# A nanobody against a DUF7683 domain

A methionine sits on a loop of the target, a DUF7683 domain-containing protein from an Acetobacteraceae bacterium, in a site that also offers alanines, tyrosines and acidic side chains. The binder is a nanobody. All structures and binding effects here are model predictions, and experiments might show otherwise.

Target sequence: MNAVVKLTGYEKTTELLTTIATVPSGLVSFAKTIAGVPETDPGVAAMYPLTVPQAEALAAEASLALDPDRFDYCLEAIAEDGRSQAWKV

Starting nanobody: EVQLQASGGGLVQAGGSLRLSCAASRSISSAIYSGWYRQAPGKQRELVASIISDGSTYYPDSVKGRFAISRDNAENTVYLQMNSLKPEDTAVYYCNTLYTPRENFWGQGTQVTVSS

Computed backbone of the complex, before any changes:
Amino acid sequence: MNAVVKLTGYEKTTELLTTIATVPSGLVSFAKTIAGVPETDPGVAAMYPLTVPQAEALAAEASLALDPDRFDYCLEAIAEDGRSQAWKV
Amino acid sequence: EVQLQASGGGLVQAGGSLRLSCAASRSISSAIYSGWYRQAPGKQRELVASIISDGSTYYPDSVKGRFAISRDNAENTVYLQMNSLKPEDTAVYYCNTLYTPRENFWGQGTQVTVSS
């Protein structure tokens, strides 16, 4: 089963998941490398917090908008055998 | 800072059960992610269970059907119920809780040893 990998943004002031952007499928391997996703988690089942430079590197390649002054970012996936929090805002 | 205290490990015979606890010093009701990981000597750390804020869980195939993660918000504790234990489950088990992307905390680990 394949997961859809997301760049999720959590607003610093509310701590709520506020932005969700899909990582294009051709960039999933790059995103996993940027986020440090280990080979033991090929489906990105954990949440991977991104530093600002990591989020900027991913966003630059994927042509995604960032606002790191307002948001903290993670790399996360939708698990095919369960529901993902990535879709709830 | 937030303290996570993992406990409940020990020596158990194959086929047995253990329940691990991860007690947090801050309310876990605001956590976006909690996970249990394990690391055996000479191996990479691997995720064995996770739970997110809406209660959704994940398990890798190696433990699915045998392990169950749960949260008790009133006790600020995340649990890992481990059933039908096998010698290959022998490892140090670590809990991890993420409150925000910048607030990522790990417990010390608790040893689980499964004898044949």

Residues are numbered sequentially along each chain, without an antibody numbering scheme. At the start, binder residues I32, Y33, I52 and L98 surround the target's M47, while CDR3 reaches its Y10, E15 and D72. Mutations are always in the binder, and each mutant is built from, and compared with, the best design so far.

## 1. I32V and S56G

This pair is predicted to be very harmful. In CDR1, I32 rests against target Y10 and M47, whereas S56 in CDR2 has no stable contact. Valine shortens a hydrophobic side chain and glycine loosens the backbone. Either could matter, but the mutant cannot be placed reliably on the target.

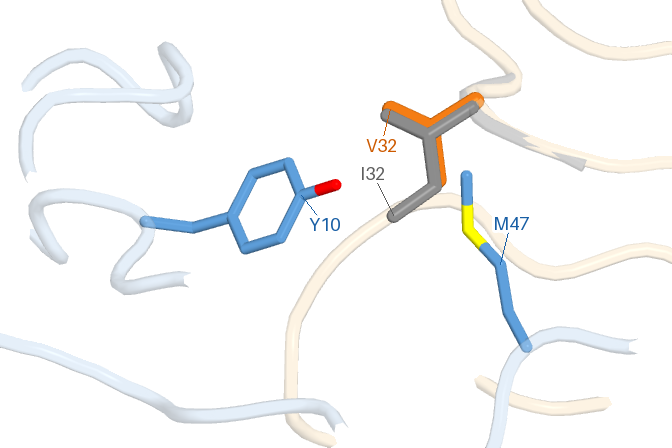
I32V overlaid on the earlier pose near target Y10 and M47, with the old side chain gray, the new one orange and target residues blue. In every panel, a dashed line is a polar contact in that particular model; the text counts only contacts that most of the models share.

## 2. D54E and R102I

The predicted effect is severely harmful. R102 in CDR3 forms a salt bridge with target D72, despite the like charge of nearby K12. Isoleucine cannot make that bridge, which may explain why no dependable pose emerges. D54 in CDR2 has no lasting contact, though its mutation could contribute.

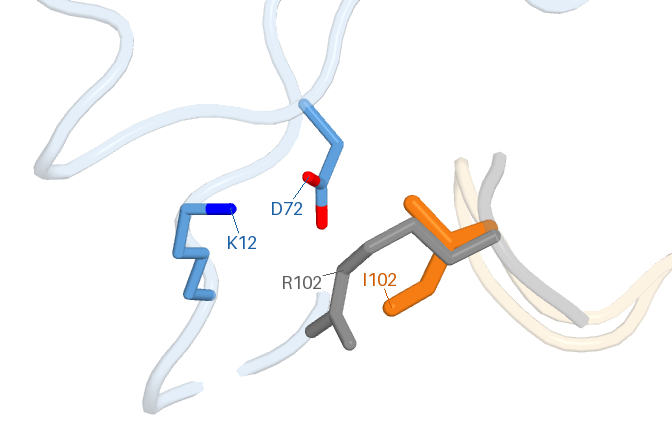
R102I overlaid on the earlier pose, with target K12 and D72.

## 3. I32D and P101I

Together these are predicted to be highly harmful. Aspartate brings a charge to the position facing target Y10 and M47. Isoleucine replaces the rigid CDR3 proline that nestles against target Y10, D72, Y73 and C74. Both are plausible disruptions, and the binding geometry becomes uncertain.

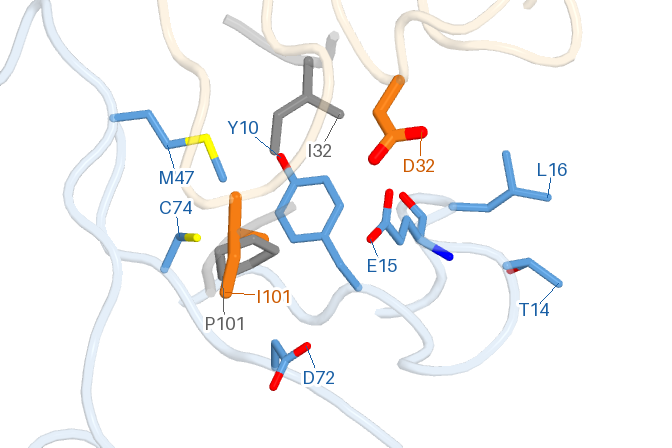
P101I and I32D, with target residues including Y10, M47, D72 and C74.

## 4. S53D and N104F

The model predicts a very harmful effect. S53 in CDR2 makes no regular contact, and N104 in CDR3 only grazes target P49. Such sparse contacts do not explain why the mutant lacks a convincing pose.

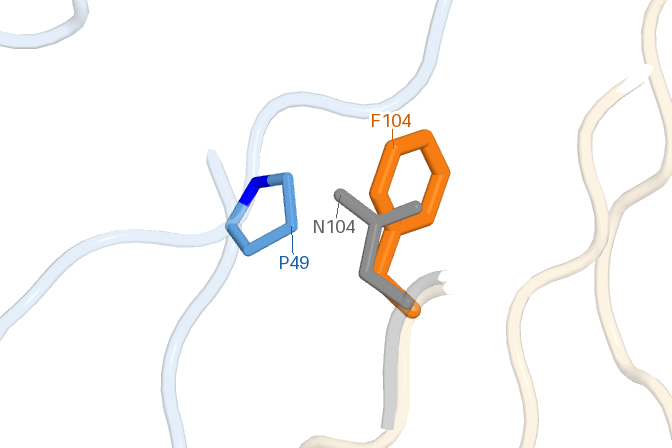
N104F overlaid on the earlier pose beside target P49.

## 5. S50A and S53R

These mutations are predicted to be strongly harmful. S50 in CDR2 brushes target A45, and alanine removes its hydroxyl, while arginine adds bulk and charge at position 53. The mutant's placement is unreliable, and the old contacts give no clear cause.

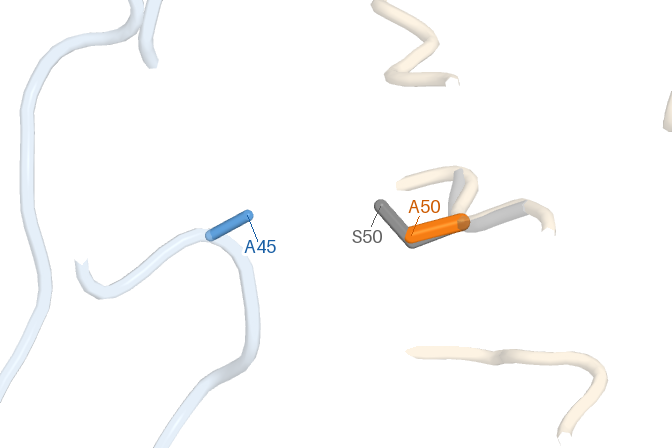
S50A overlaid on the earlier pose beside target A45.

## 6. Y33F and S50K

This combination is predicted to be harmless, with essentially no change. F33 in CDR1 keeps the tyrosine's contacts with target A46 and M47, suggesting that the ring supplies them. K50 lies against target A45 and hydrogen-bonds to its backbone, but binder P101 loses contact with target Y73. Neither mutation is kept.

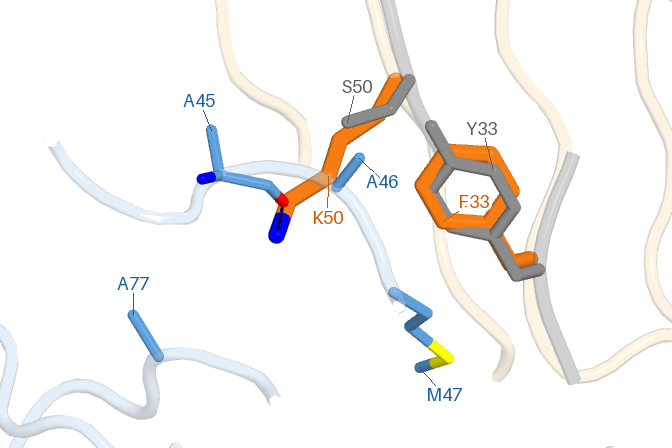
Y33F and S50K, with target A45, A46, M47 and A77.

## 7. I32F and P101R

A very harmful outcome is predicted. Both mutations enlarge side chains that already meet the target around Y10, and arginine also gives up proline's backbone constraint. Crowding is a possible cause, but there is no trustworthy pose in which to check it.

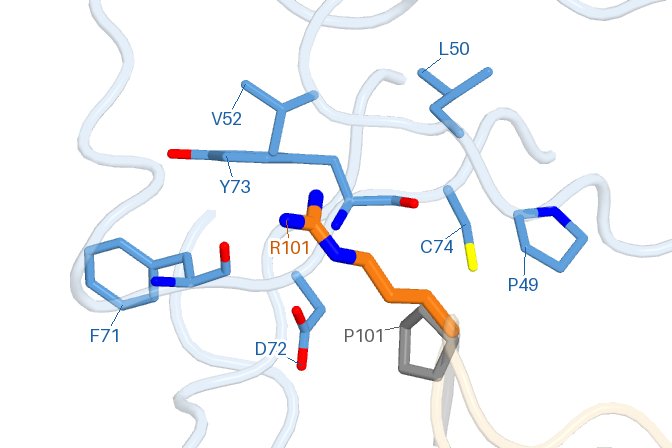
P101R overlaid on the earlier pose, with target residues including D72, Y73 and C74.

## 8. Y58R and T100S

This pair is predicted to be helpful. In CDR2, R58 retains the tyrosine's contact with target A45 and adds a hydrogen bond to the backbone of G43. Arginine's long, flexible side chain suits backbone carbonyls on a loop. S100 in CDR3 touches target E15, as threonine did.

The pose shifts, and binder S50 gains a hydrogen bond to the target's A45 backbone. Binder R45 loses its backbone bond to target T40, while I52 and P101 leave target Q85 and Y73, respectively. The new bonds may outweigh these losses, though neither mutation can be credited alone. Both are carried forward in the best design so far.

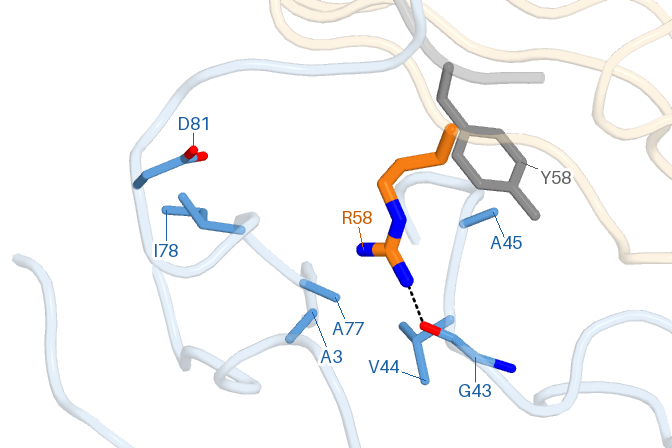
Y58R, with target residues including G43, V44, A45 and A77.

## 9. G55Y and Y99F

The prediction is harmless, with no appreciable gain. Position 55 in CDR2 stays clear of the target, and position 99 in CDR3 loses a faint contact with target E15. Framework residues Q44 and R45 engage target T40 without evident benefit. The mutations are set aside.

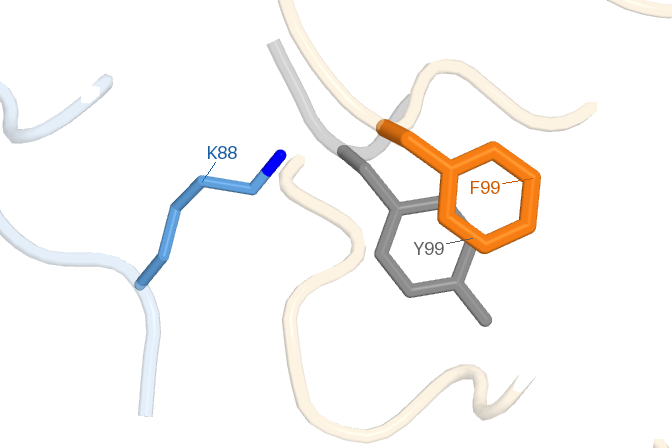
Y99F, with target K88.

## 10. I32P and G55D

These changes are predicted to be very harmful. P32 still meets target Y10 and M47, and D55 has no stable partner, yet the pose moves. Proline may distort CDR1, or aspartate may disturb CDR2. Keeping the same neighbors does not guarantee the same fit.

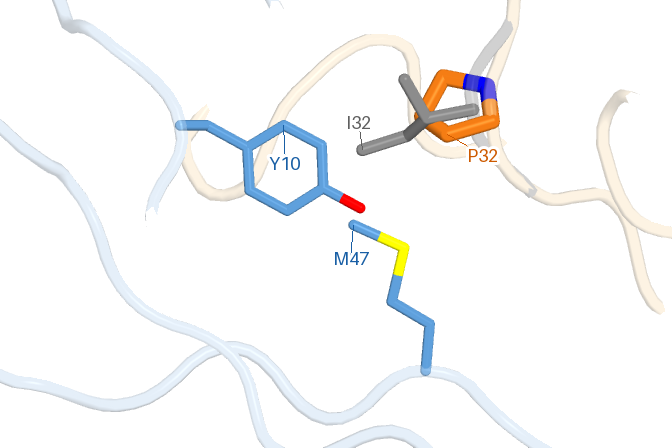
I32P, with target Y10 and M47.

## 11. G55V and Y59D

Here the predicted effect is harmful. V55 gains a marginal contact with target Q85, while position 59 in CDR2 has no steady contact before or after. The interface offers little explanation, and the cost may lie within the nanobody.

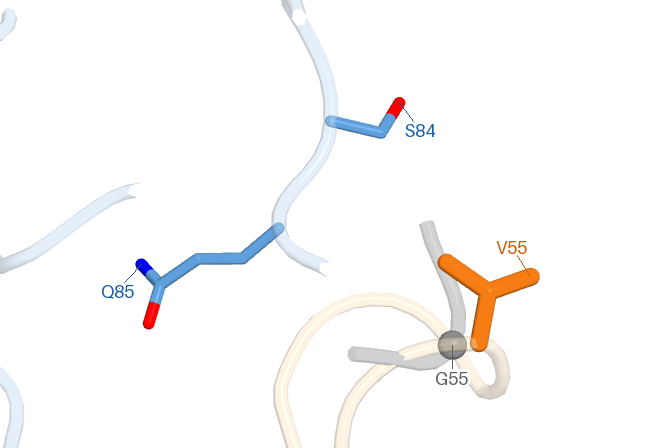
G55V, with target S84 and Q85.

## 12. G55Q and S100K

The pair is predicted to be severely harmful. Lysine might seem a good partner for target E15, which S100 touches, but no reliable pose results. The position may prefer a short side chain such as serine or threonine. Glutamine at the noncontacting position 55 could also contribute.

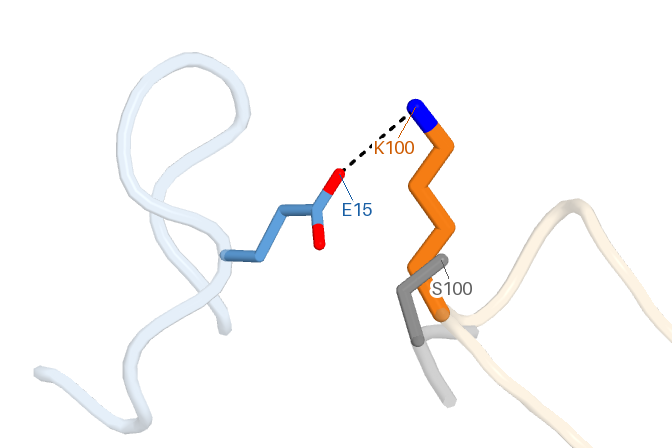
S100K, with target E15.

## 13. T57I and R58M

This mutant's changes are predicted to be harmful. M58 preserves contact with target A45, but cannot replace arginine's hydrogen bond to the G43 backbone. I57, previously a noncontacting CDR2 position, just reaches target S84, and the pose shifts. The result is consistent with a useful polar tip at position 58.

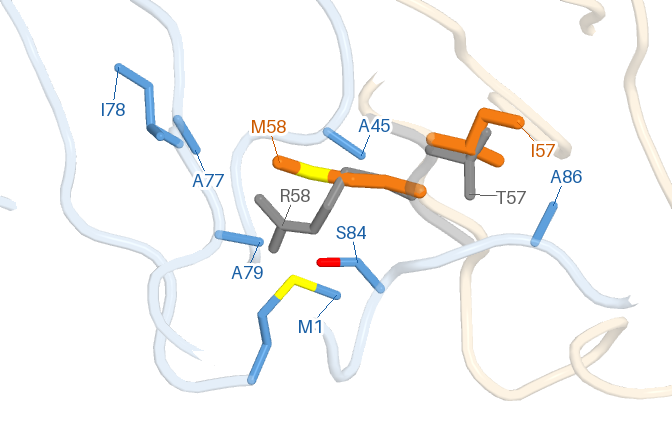
R58M and T57I, with target residues including A45, A77 and S84.

## 14. Y33F and S56R

The model expects these to be harmful. F33 again keeps its contacts with target A46 and M47, and R56 gains one with S84. Because Y33F was tolerated in mutant 6, suspicion falls on arginine, although the background differs and the contacts reveal no cause.

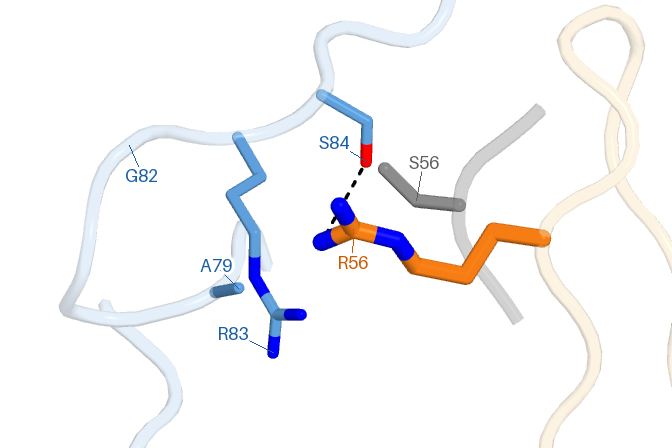
S56R, with target A79, G82, R83 and S84.

## 15. Y33W and P101V

Together these are predicted to be highly harmful. Tryptophan enlarges the ring facing target A46 and M47, while valine replaces the proline against Y10, D72 and C74. The pose becomes uncertain, as with the other P101 replacements, suggesting that proline's shape matters.

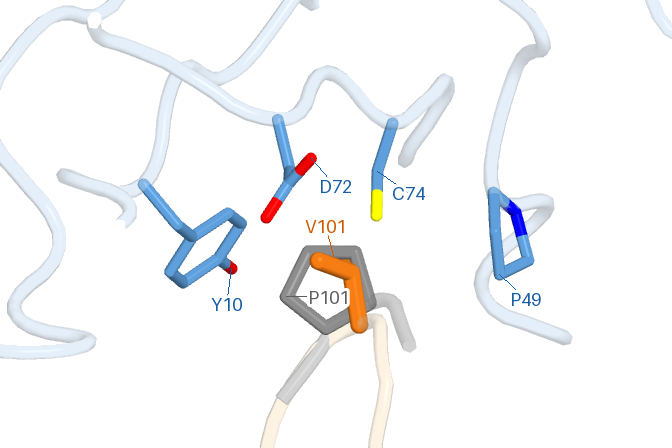
P101V, with target Y10, P49, D72 and C74.

## 16. I52F and S56V

This pair is predicted to be helpful. In the best design so far, I52 in CDR2 only skims target M47. F52 makes fuller contact, and aromatic rings pair well with methionine's polarizable sulfur. V56 has no stable contact, but binder D54 now meets target W87. Better packing is a plausible explanation, although valine could help by shaping the loop. Both mutations are kept.

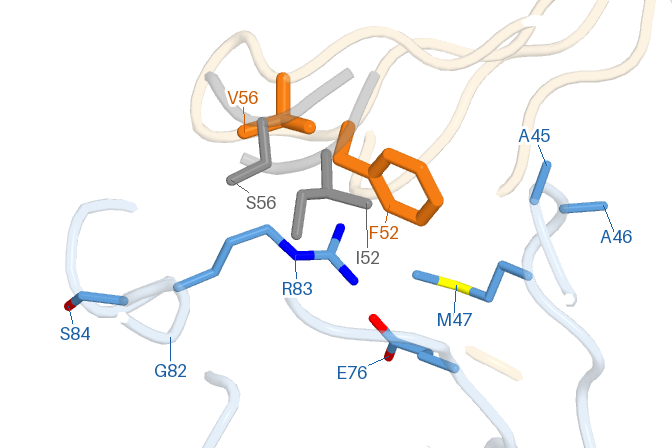
I52F and S56V, with target residues including A45, A46, M47 and S84.

## What the target wants

The best design overall carries I52F, S56V, Y58R and T100S, and is predicted to bind far better than the starting nanobody.

Final sequence: EVQLQASGGGLVQAGGSLRLSCAASRSISSAIYSGWYRQAPGKQRELVASIFSDGVTRYPDSVKGRFAISRDNAENTVYLQMNSLKPEDTAVYYCNTLYSPRENFWGQGTQVTVSS

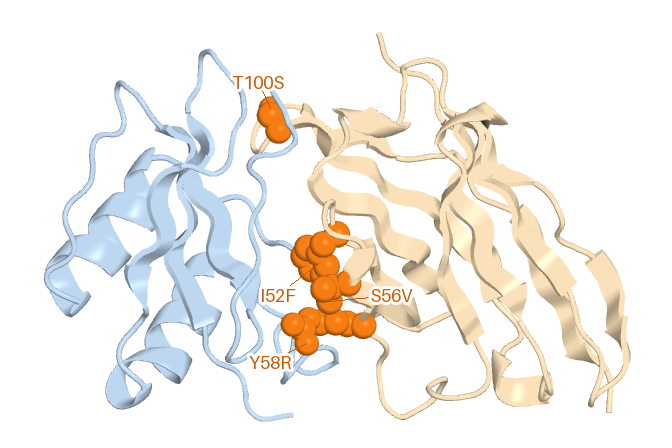
The final complex, with the target pale blue, the binder pale orange and side chains that differ from the start as orange spheres.

The predictions favor a hydrophobic enclosure for target M47, made of binder I32, Y33, F52 and L98. Around target A45, they favor contact from framework L47 and hydrogen-bond donors at binder positions 50 and 58. In the confidently modelled final complex, S50 bonds to the A45 backbone and R58 to that of A77, so arginine's exact partner can vary. Binder S53 and D54 rest against target W87.

In CDR3, the predictions favor a small residue at position 100 beside target E15, proline at 101 against Y10, D72 and C74, and arginine at 102 for the salt bridge with D72.

They disfavor replacing binder I32 or P101, removing arginine at 58 or 102, and introducing tryptophan at 33, lysine at 100 or a charge at 53. Every mutation was tested in a pair, so these preferences for individual positions remain inferences.